Substitutions in an antibody Fv against a blue copper domain

The target was a blue (type 1) copper domain-containing protein from Methanomicrobia: MVAITLTAEGMAFDTKEITVPAGSPVEMTFENRDTGVPHNFALYRDSSAAEKFFAGEVITGPKTVTYTFTAPSGKGRFFFRCDVHPKMMTGAFVTT

The starting Fv was: VH: EVQLVESGGGLVQPGGSLRLSCAASGFTFNSYRIHWVRQAPGKGLEWVARITIPIGYANYADSVKGRFTISADTSKNTAYLQMNSLRAEDTAVYYCAREPVLSPVRGLDYWGQGTLVTVSS VL: DIQMTQSPSSLSASVGDRVTITCRASQDIEKRVAWYQQKPGKAPKLLIYSASRLYSGVPSRFSGSGSGTDFTLTISSLQPEDFATYYCQQYFGGPDTFGQGTKVEIK

A model of the two together, with the target as the first chain:
């Protein structure tokens, strides 16, 4: 189990890159500190968003939720975003 | 060992400016937020500002917004607080402190020893 | 802004006493509360985060509880080194805010 905390504030995630072991179970605490603004975390193979690995419940800030998912099984560089702000709020999800 | 060392405090007249520095060592600077928290003599703690180092995002208390600017130089592992238009009520010990990014730990888990700013005529 | 109201402002206690300090938020802040200890002339030290999680290296006599608006820091058996001022802090939303502090003194 990999425990991480991801925070949304100022229409941005607090990191541009997340690194976890491939195939690991992840427990993500998602903190939305943006009052009145909806955010989530969603994980895709690439920026096309055609292949979804996980999409978290959208929450309106300030609010915290726990997302539980399994990281992609192969080593690689994947794409995460806020589904509500898909162009502005993105990053890389790296499996090792 | 983790260290945060503040510097740049001193005596300044109202309306003046000071720049505080927070030199960090012993940890991966880009994996943290840096906060400034101040404490007026004999008073409680007051949060001032933070910068989220990985993305450079800054946030401020209403009492300092427009007058203070927090910044960071990742090549020097140093955060700064530029304080302009200083007032007597800004007199305090200024602490820098860190908060993890991505870690499940929250709160200000290491603090410097503080630097005194005195704003007086 | 979210206000944190701490009580009592001070208390006197003896070594071995059970000490309870409370903090009330002006709105529901879930469990996004940290507690700090500060001794005179020193920087604060983190004790508890997420309302009830003990920070690494903090003695187990310290515990935290609460959710929503009401939070408690408890010292189960007060030791000589525990005479200090204690602060709660919210990090749920907006500017972070601290309670006013609780000074724990020797009776």
């Amino acid at each position: 189990m990999v425990a991480i905390t991801l925070t949304a504030e100022g229409m941005a995630f607090d990191t541009k890159e997340i690194t976890v072991p491939a195939g690991s179970p992840v427990e993500m605490t998602f903190e939305n500190r943006d009052t009145g603004v909806p955010h989530n975390f969603a994980l895709y193979r690439d920026s096309s968003a055609a292949e979804k690995f996980f999409a978290g419940e959208v929450i309106t800030g300030p609010k915290t939720v726990t997302y539980t998912f399994t990281a992609p099984s192969g080593k690689g560089r994947f794409f995460f975003r806020c589904d509500v702000h898909p162009k502005m709020m993105t990053g890389a999800f790296v499996t090792t | 060992e983790v260290q945060l060392v503040e510097s740049g405090g001193g005596l300044v007249q109202p309306g003046g400016s000071l720049r505080l520095s927070c030199a960090a060592s012993g940890f991966t600077f880009n994996s943290y937020r840096i906060h400034w928290v101040r404490q007026a003599p004999g008073k409680g703690l007051e949060w001032v500002a933070r910068i989220t180092i990985p993305i450079g995002y800054a946030n401020y208390a209403d009492s300092v917004k427009g007058r203070f600017t927090i910044s960071a130089d990742t090549s020097k592992n140093t955060a700064y607080l530029q304080m302009n238009s200083l007032r007597a009520e800004d007199t305090a010990v200024y602490y820098c402190a860190r908060e993890p990014v991505l870690s499940p730990v929250r709160g200000l888990d290491y603090w410097g020893q503080g630097t005194l700013v005195t704003v007086s005529s | 802004d979210i206000q944190m109201t701490q009580s009592p402002s001070s208390l006197s206690a003896s070594v071995g006493d059970r000490v309870t300090i409370t903090c009330r938020a002006s709105q529901d802040i879930e469990k996004r509360v940290a507690w700090y200890q500060q001794k005179p002339g020193k920087a604060p030290k983190l004790l508890i985060y997420s309302a009830s999680r003990l920070y690494s290296g903090v003695p187990s006599r310290f515990s935290g509880s609460g959710s929503g608006t009401d939070f408690t820091l408890t010292i189960s058996s007060l030791q000589p080194e525990d005479f200090a001022t204690y602060y709660c802090q919210q990090y749920f939303g907006g500017p972070d805010t601290f309670g006013q502090g609780t000074k724990v003194e020797i009776k």

The site combined strand residues (Ala3, Thr5, Thr7, Glu31, Lys63, Thr64) with loops carrying Glu9, Asp14, Lys16 and Arg33. Binder residues are marked H: (heavy) or L: (light) and numbered sequentially along each chain; unprefixed residues are the target's. All structures and binding effects were computed, not measured. Each variant was made from and compared with the incumbent, the best design up to then.

The first variant combined H:Val101Tyr and L:Glu30Asn. The CDR-H3 valine had rested against Asp14, while the CDR-L1 glutamate lay along Lys63 and Thr64, hydrogen bonding to the latter's side chain and backbone. The pair made the Fv bind much worse in the prediction. No reliable complex emerged, and neither substitution could be singled out.

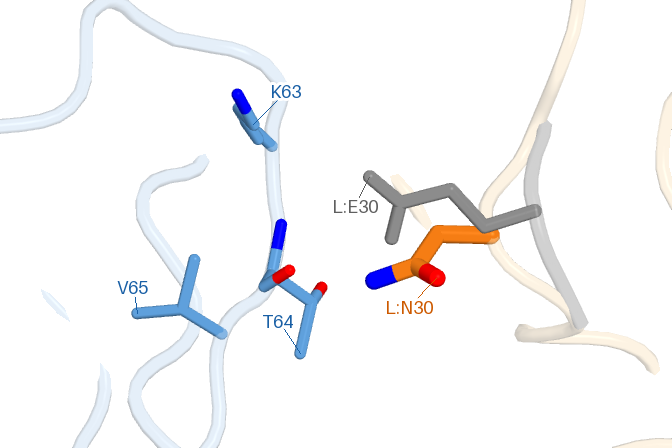
L:Glu30Asn overlaid on the earlier pose near Lys63, Thr64 and Val65, with the old side chain gray, the new orange and target residues blue. Only one of the repeated predictions is pictured each time, with dashes for its possible hydrogen bonds; some don't hold up in repeat predictions, and the text doesn't count them.

H:Arg106His replaced a CDR-H3 arginine that lay against Thr5, hydrogen bonded to Thr7 and formed a salt bridge with Glu31, though near the like-charged Arg33. When it was introduced, predicted binding declined sharply. Histidine touched and hydrogen bonded to Thr5 alone, probably lacking the reach and charge to engage Glu31.

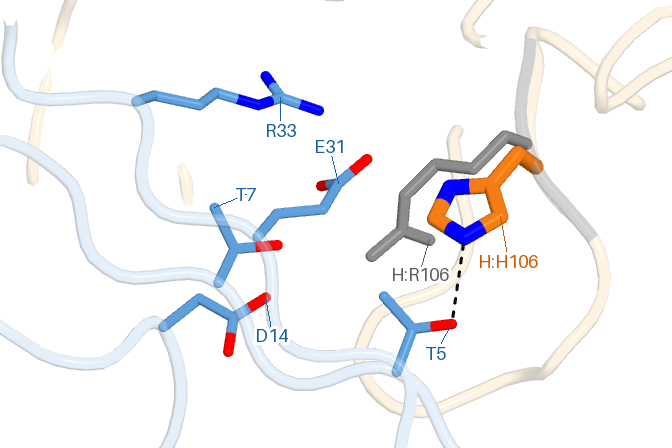
H:Arg106His with Thr5, Thr7, Asp14, Glu31 and Arg33.

L:Glu30Arg reversed the charge beside Lys63 and Thr64. In terms of predicted binding, it was a large step backward, and the docking became uncertain. Arginine cannot accept hydrogen bonds through its side chain as glutamate does, and may also have repelled Lys63.

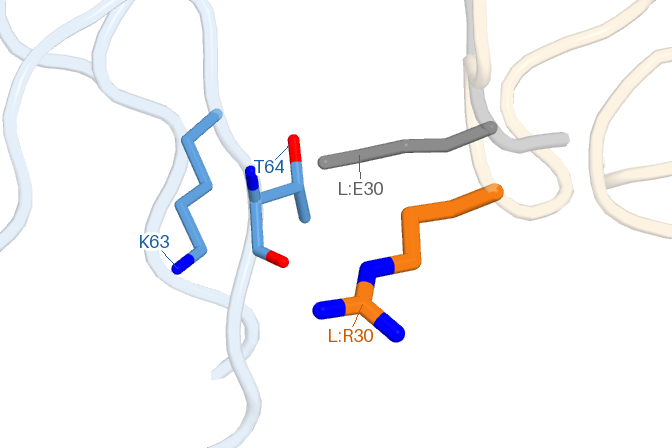
L:Glu30Arg with Lys63 and Thr64.

H:Arg50Asp came with L:Tyr91Leu. The CDR-H2 arginine had paired with Glu9, close to Arg33, and the CDR-L3 tyrosine only grazed Glu31 and Arg33. Predicted binding worsened greatly, with no trustworthy placement of the Fv. An acid facing Glu9 was a plausible cause, though not tested alone.

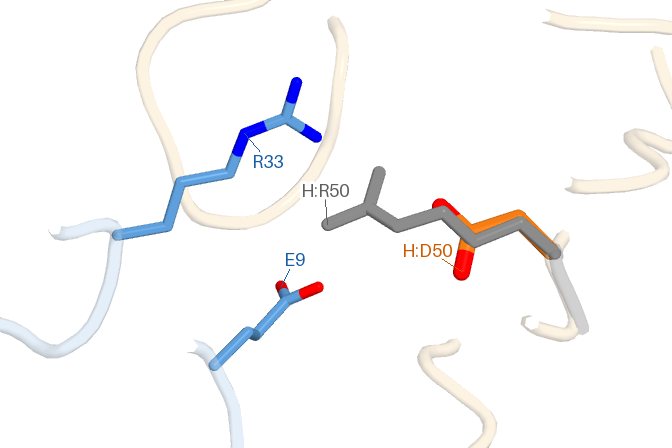
H:Arg50Asp overlaid on the earlier pose near Glu9 and Arg33.

H:Arg106Tyr put an aromatic ring in place of the arginine spanning Thr5, Thr7 and Glu31. It made modelled binding far worse. Tyrosine merely brushed Arg33, suggesting that bulk could not replace a flexible, charged hydrogen bond donor.

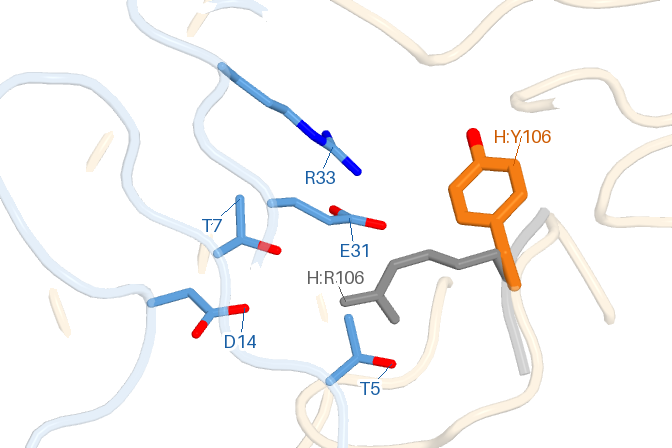
H:Arg106Tyr with Thr5, Thr7, Asp14, Glu31 and Arg33.

H:Tyr57Gln and L:Glu30Tyr changed the CDR-H2 ring covering Glu9 and Gly10 and the glutamate bonded to Thr64. With both introduced, predicted binding fell steeply. Glutamine hardly reached its neighbors, and the new tyrosine lay on Lys63 and Thr64 without hydrogen bonding. H:Arg106 also lost hold of Thr5 and Thr7, so the disturbance apparently spread.

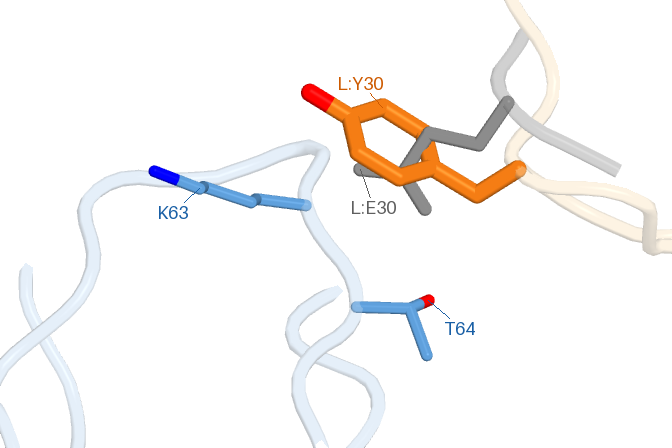
L:Glu30Tyr, from the double variant, with Lys63 and Thr64.

L:Glu30Tyr was then tried alone, again replacing the partner of Lys63 and Thr64. It was a major predicted step backward and gave no dependable structure. Tyrosine was thus enough to cause a large loss, perhaps because it could not supply the bonding to Thr64.

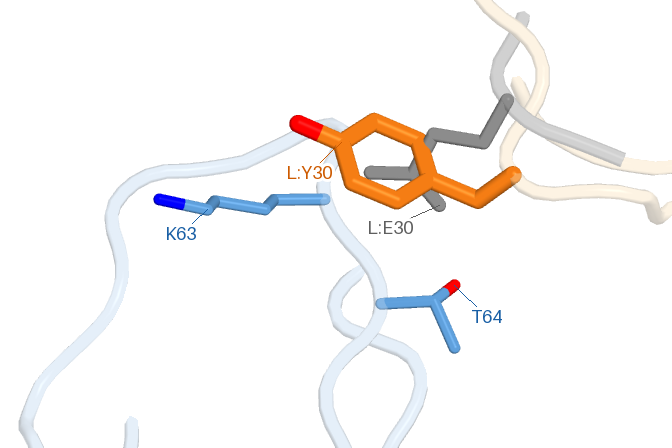
L:Glu30Tyr alone, with Lys63 and Thr64.

H:Pro104Ile altered the CDR-H3 residue resting on Ala3. Predicted binding held about level, and the substitution was not kept. Isoleucine made the same contact, suggesting that this spot did not depend on proline's ring.

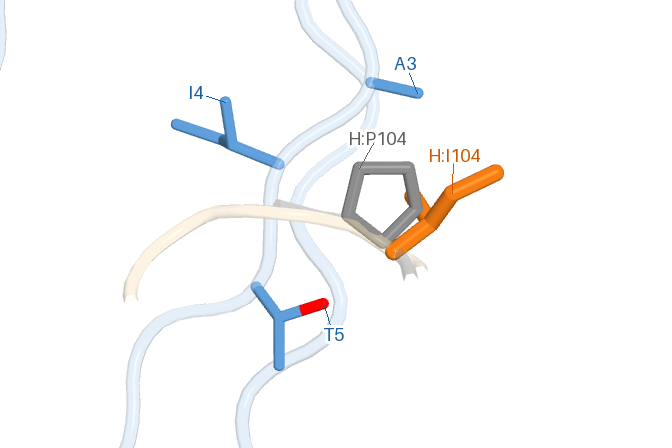
H:Pro104Ile with Ala3, Ile4 and Thr5.

H:Arg50Lys and H:Arg106Gly changed the salt bridge partners of Glu9 and Glu31, respectively. Together they made the Fv bind worse in the model. Lysine kept the bridge to Glu9, whereas glycine made no lasting contact, making it the likelier culprit. The contacts did not explain why this loss was milder than with histidine or tyrosine at H:106.

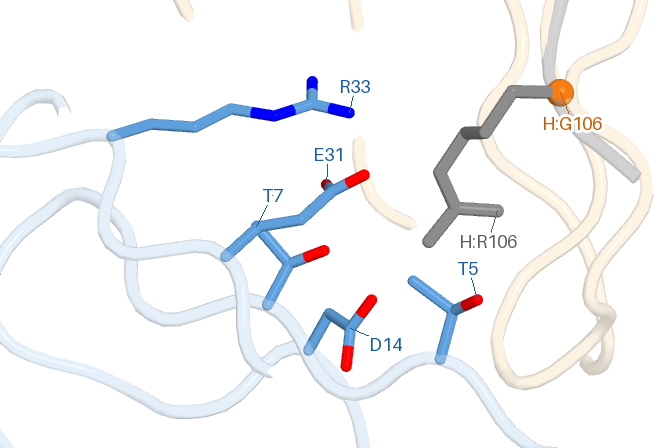
H:Arg106Gly with Thr5, Thr7, Asp14, Glu31 and Arg33.

H:Arg33Ser was paired with H:Arg50His. The CDR-H1 arginine had hydrogen bonded to Thr7 and bridged to Asp14, while H:Arg50 held Glu9. On their introduction, predicted binding declined severely. The Fv shifted, leaving serine barely against Thr96 and histidine without a stable partner. The H:Glu99 bridge to Arg33 and the H:Arg106 bond to Thr7 also disappeared. Removing both positive charges probably unmoored the acidic loop.

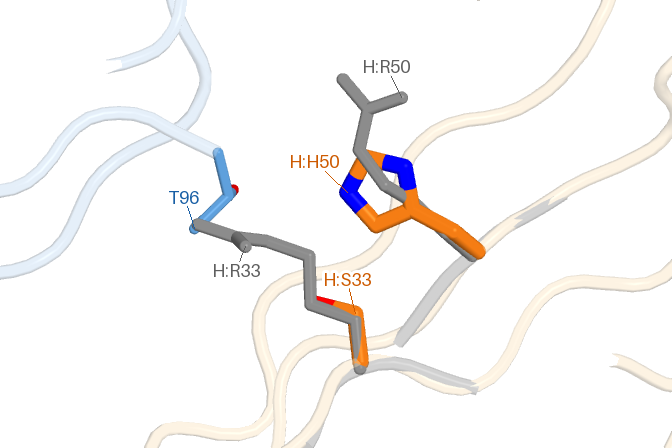
H:Arg33Ser and H:Arg50His near Thr96, with the old binder overlaid on the new pose.

H:Arg33Lys kept the charge of the residue that contacted Thr7 and Asp14 and sat near the target's Arg33. In terms of predicted binding it was an improvement, and it became the incumbent. Lysine retained the packing and salt bridge with Asp14 but let go of Thr7. The target's Arg33, no longer close to H:33 or H:Arg106, traded H:Glu99 for L:Asp96 and bonded to the L:Gly94 backbone, while H:Leu102 reached Ile18. Less crowding of positive charges may explain the gain.

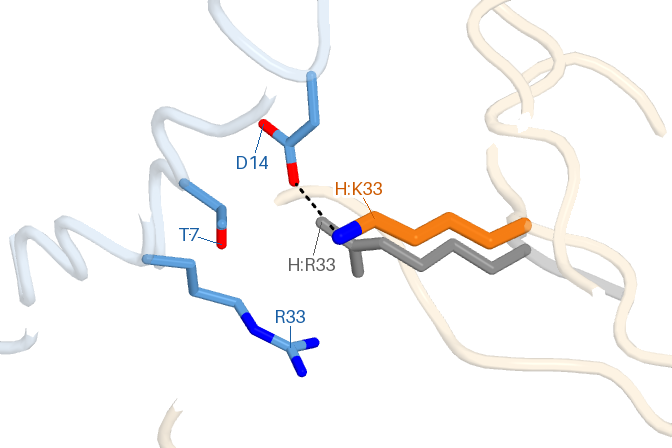
H:Arg33Lys with Thr7, Asp14 and Arg33.

H:Pro54Leu and L:Gly94Asn replaced a CDR-H2 proline that skimmed Asp14 and Thr15 and the CDR-L3 glycine bonded to Arg33. Predicted binding improved, and both were carried forward. Leucine settled against Thr15 and Lys16, and asparagine hydrogen bonded to Glu9 and Arg33. The L:Gly93 backbone also engaged Arg33, although H:Asn59 lost its bond to Glu9. Either the added packing or the amide, which both donates and accepts hydrogen bonds, could have helped.

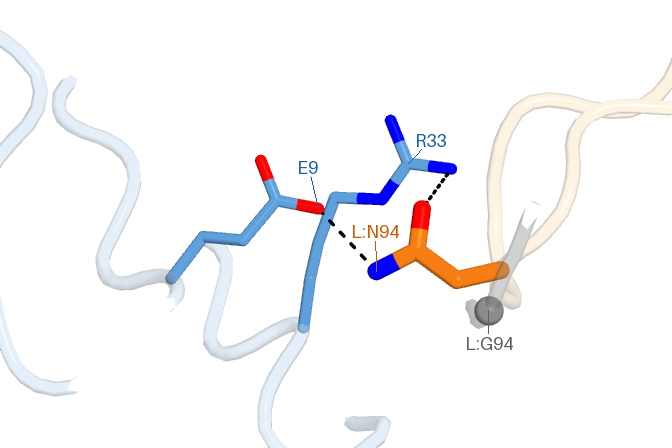
L:Gly94Asn with Glu9 and Arg33.

H:Tyr57Asn and L:Glu30His revisited the ring over Glu9 and Gly10 and the glutamate along Lys63 and Thr64. They made the Fv bind better in the prediction and joined the incumbent. Asparagine hydrogen bonded to the Glu9 backbone, and histidine preserved both the packing and the bond to the Thr64 backbone. H:Ile55 gained packing on Asp14 and Thr15, and L:Arg32 on Glu31, while H:Leu54 left Thr15. Credit could not be divided, but L:30 evidently did not need a negative charge.

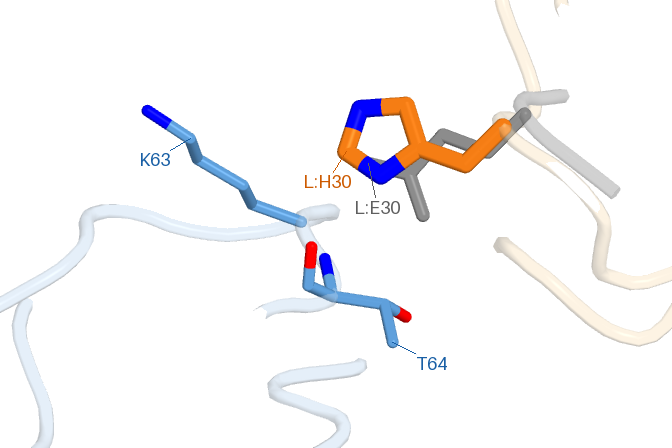
L:Glu30His with Lys63 and Thr64.

H:Ile55Trp and H:Arg106Asn changed the CDR-H2 isoleucine covering Asp14, Thr15 and Lys16 and the arginine holding Thr5, Thr7 and Glu31. When they entered the incumbent, predicted binding dropped sharply. Tryptophan kept the packing and added a bond to the Phe13 backbone, but asparagine scarcely reached Thr5. The arginine's loss probably dominated, given the earlier single substitutions.

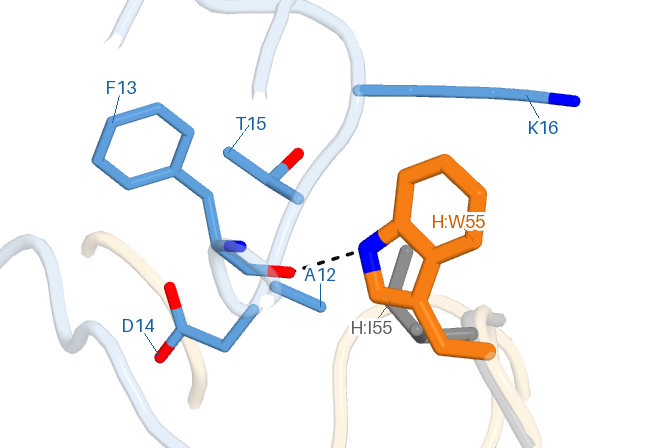
H:Ile55Trp with Ala12, Phe13, Asp14, Thr15 and Lys16.

H:Ile55Lys and H:Arg106Val replaced the same two residues, with their contacts to the Asp14 loop and to Thr5, Thr7 and Glu31. This was a long step backward in predicted binding, with no credible complex. Losing the arginine might have sufficed, so lysine's own effect remained unknown.

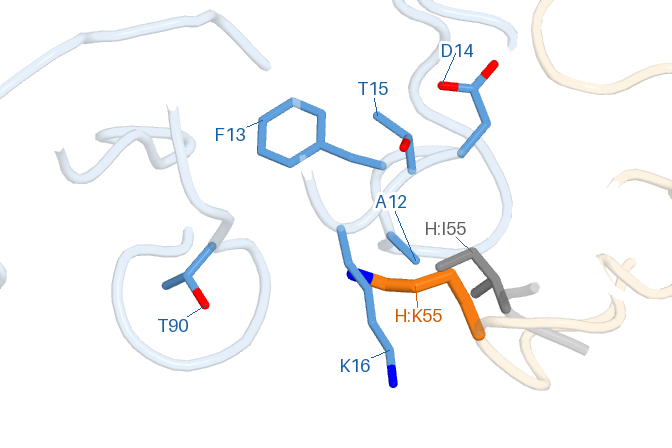
H:Ile55Lys with Ala12, Phe13, Asp14, Thr15, Lys16 and Thr90.

L:Arg32Ala accompanied L:Asn94Gln. The CDR-L1 arginine had bridged to Glu31 and leaned on Thr64, and the asparagine linked Glu9 and Arg33. Predicted binding worsened greatly. Alanine had no persistent contact, glutamine bonded only to Glu9, and L:His30 lost Lys63 and the Thr64 backbone. The arginine may have supported its neighbor as well as holding Glu31, though either substitution could have hurt.

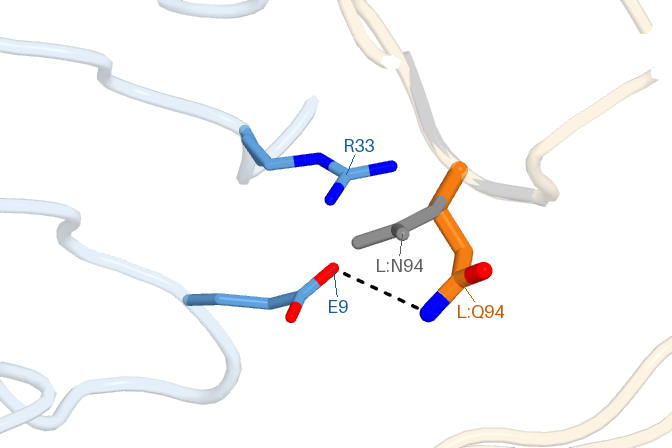
L:Asn94Gln with Glu9 and Arg33.

H:Val101His and H:Leu102Ile altered adjacent CDR-H3 residues. Valine had touched Asp14, while leucine packed against Thr15 and Ile18 and paired backbone to backbone with Thr5. The substitutions made modelled binding much worse. Histidine bonded to the Asp14 backbone, but isoleucine disengaged, H:Ser103 lost its backbone bond to Thr5, and H:Lys33 swapped Asp14 for Glu9. Either the larger ring or isoleucine's branching near the backbone may have displaced the loop.

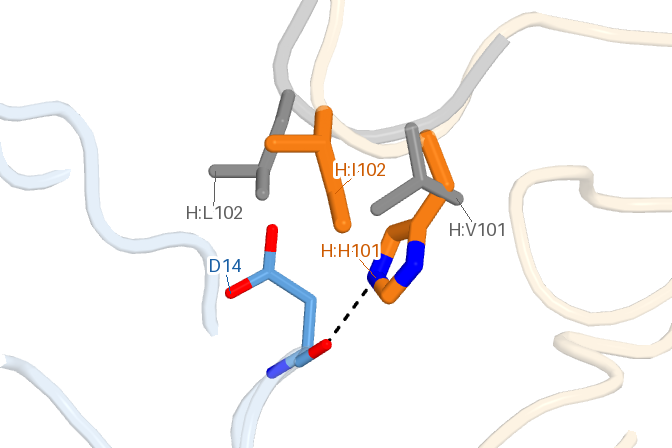
H:Val101His and H:Leu102Ile near Asp14, with the old binder overlaid on the new pose.

L:His30Thr shortened the side chain lying along Lys63 and bonded to the Thr64 backbone. When it was introduced, predicted binding declined. Threonine only grazed Thr64, probably being too short, and L:Arg32 lost its packing on Glu31.

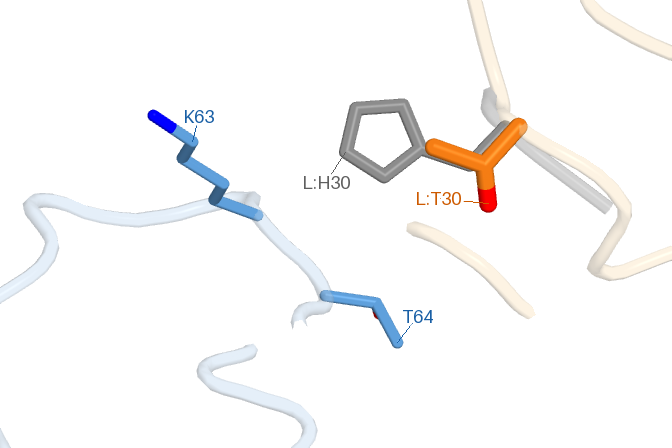
L:His30Thr with Lys63 and Thr64.

The best design carried H:Arg33Lys, H:Pro54Leu, H:Tyr57Asn, L:Glu30His and L:Gly94Asn. It was predicted to bind far better than the start, with a confidently modelled interface.

Its sequence was: VH: EVQLVESGGGLVQPGGSLRLSCAASGFTFNSYKIHWVRQAPGKGLEWVARITILIGNANYADSVKGRFTISADTSKNTAYLQMNSLRAEDTAVYYCAREPVLSPVRGLDYWGQGTLVTVSS VL: DIQMTQSPSSLSASVGDRVTITCRASQDIHKRVAWYQQKPGKAPKLLIYSASRLYSGVPSRFSGSGSGTDFTLTISSLQPEDFATYYCQQYFGNPDTFGQGTKVEIK

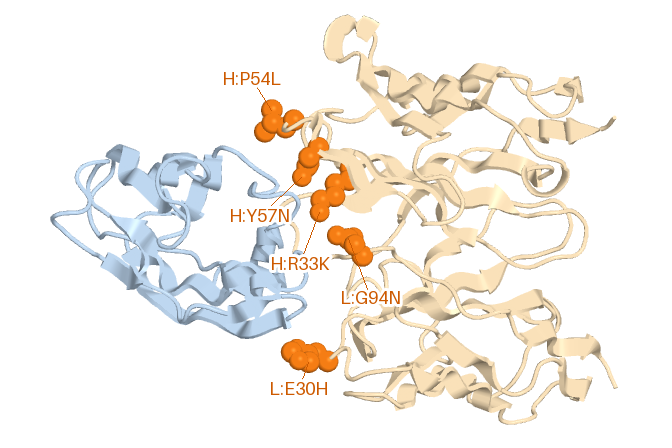
The final complex, target pale blue and binder pale orange, with side chains changed from the start as orange spheres.

Overall, the predictions favored a positive partner for each of the site's acids: lysine at H:33 for Asp14, a basic residue at H:50 for Glu9, and arginines at H:106 and L:32 for Glu31. H:Arg106 also held Thr5 and Thr7, and every variant lacking it fared worse. Around the target's Arg33, they favored L:Asp96 and neutral hydrogen bonding groups over crowded positive charges.

They also favored a side chain at L:30 that could bond to the Thr64 backbone, as glutamate and histidine did, and disfavored arginine, tyrosine and threonine there. The best model had asparagines at H:57 and L:94 and aliphatic residues at H:54 and H:55 against the Asp14 to Lys16 stretch, although these were only tested in combinations. H:104 tolerated isoleucine, but the predictions argued against disturbing H:Val101, H:Leu102 and the loop's backbone bonds to Thr5.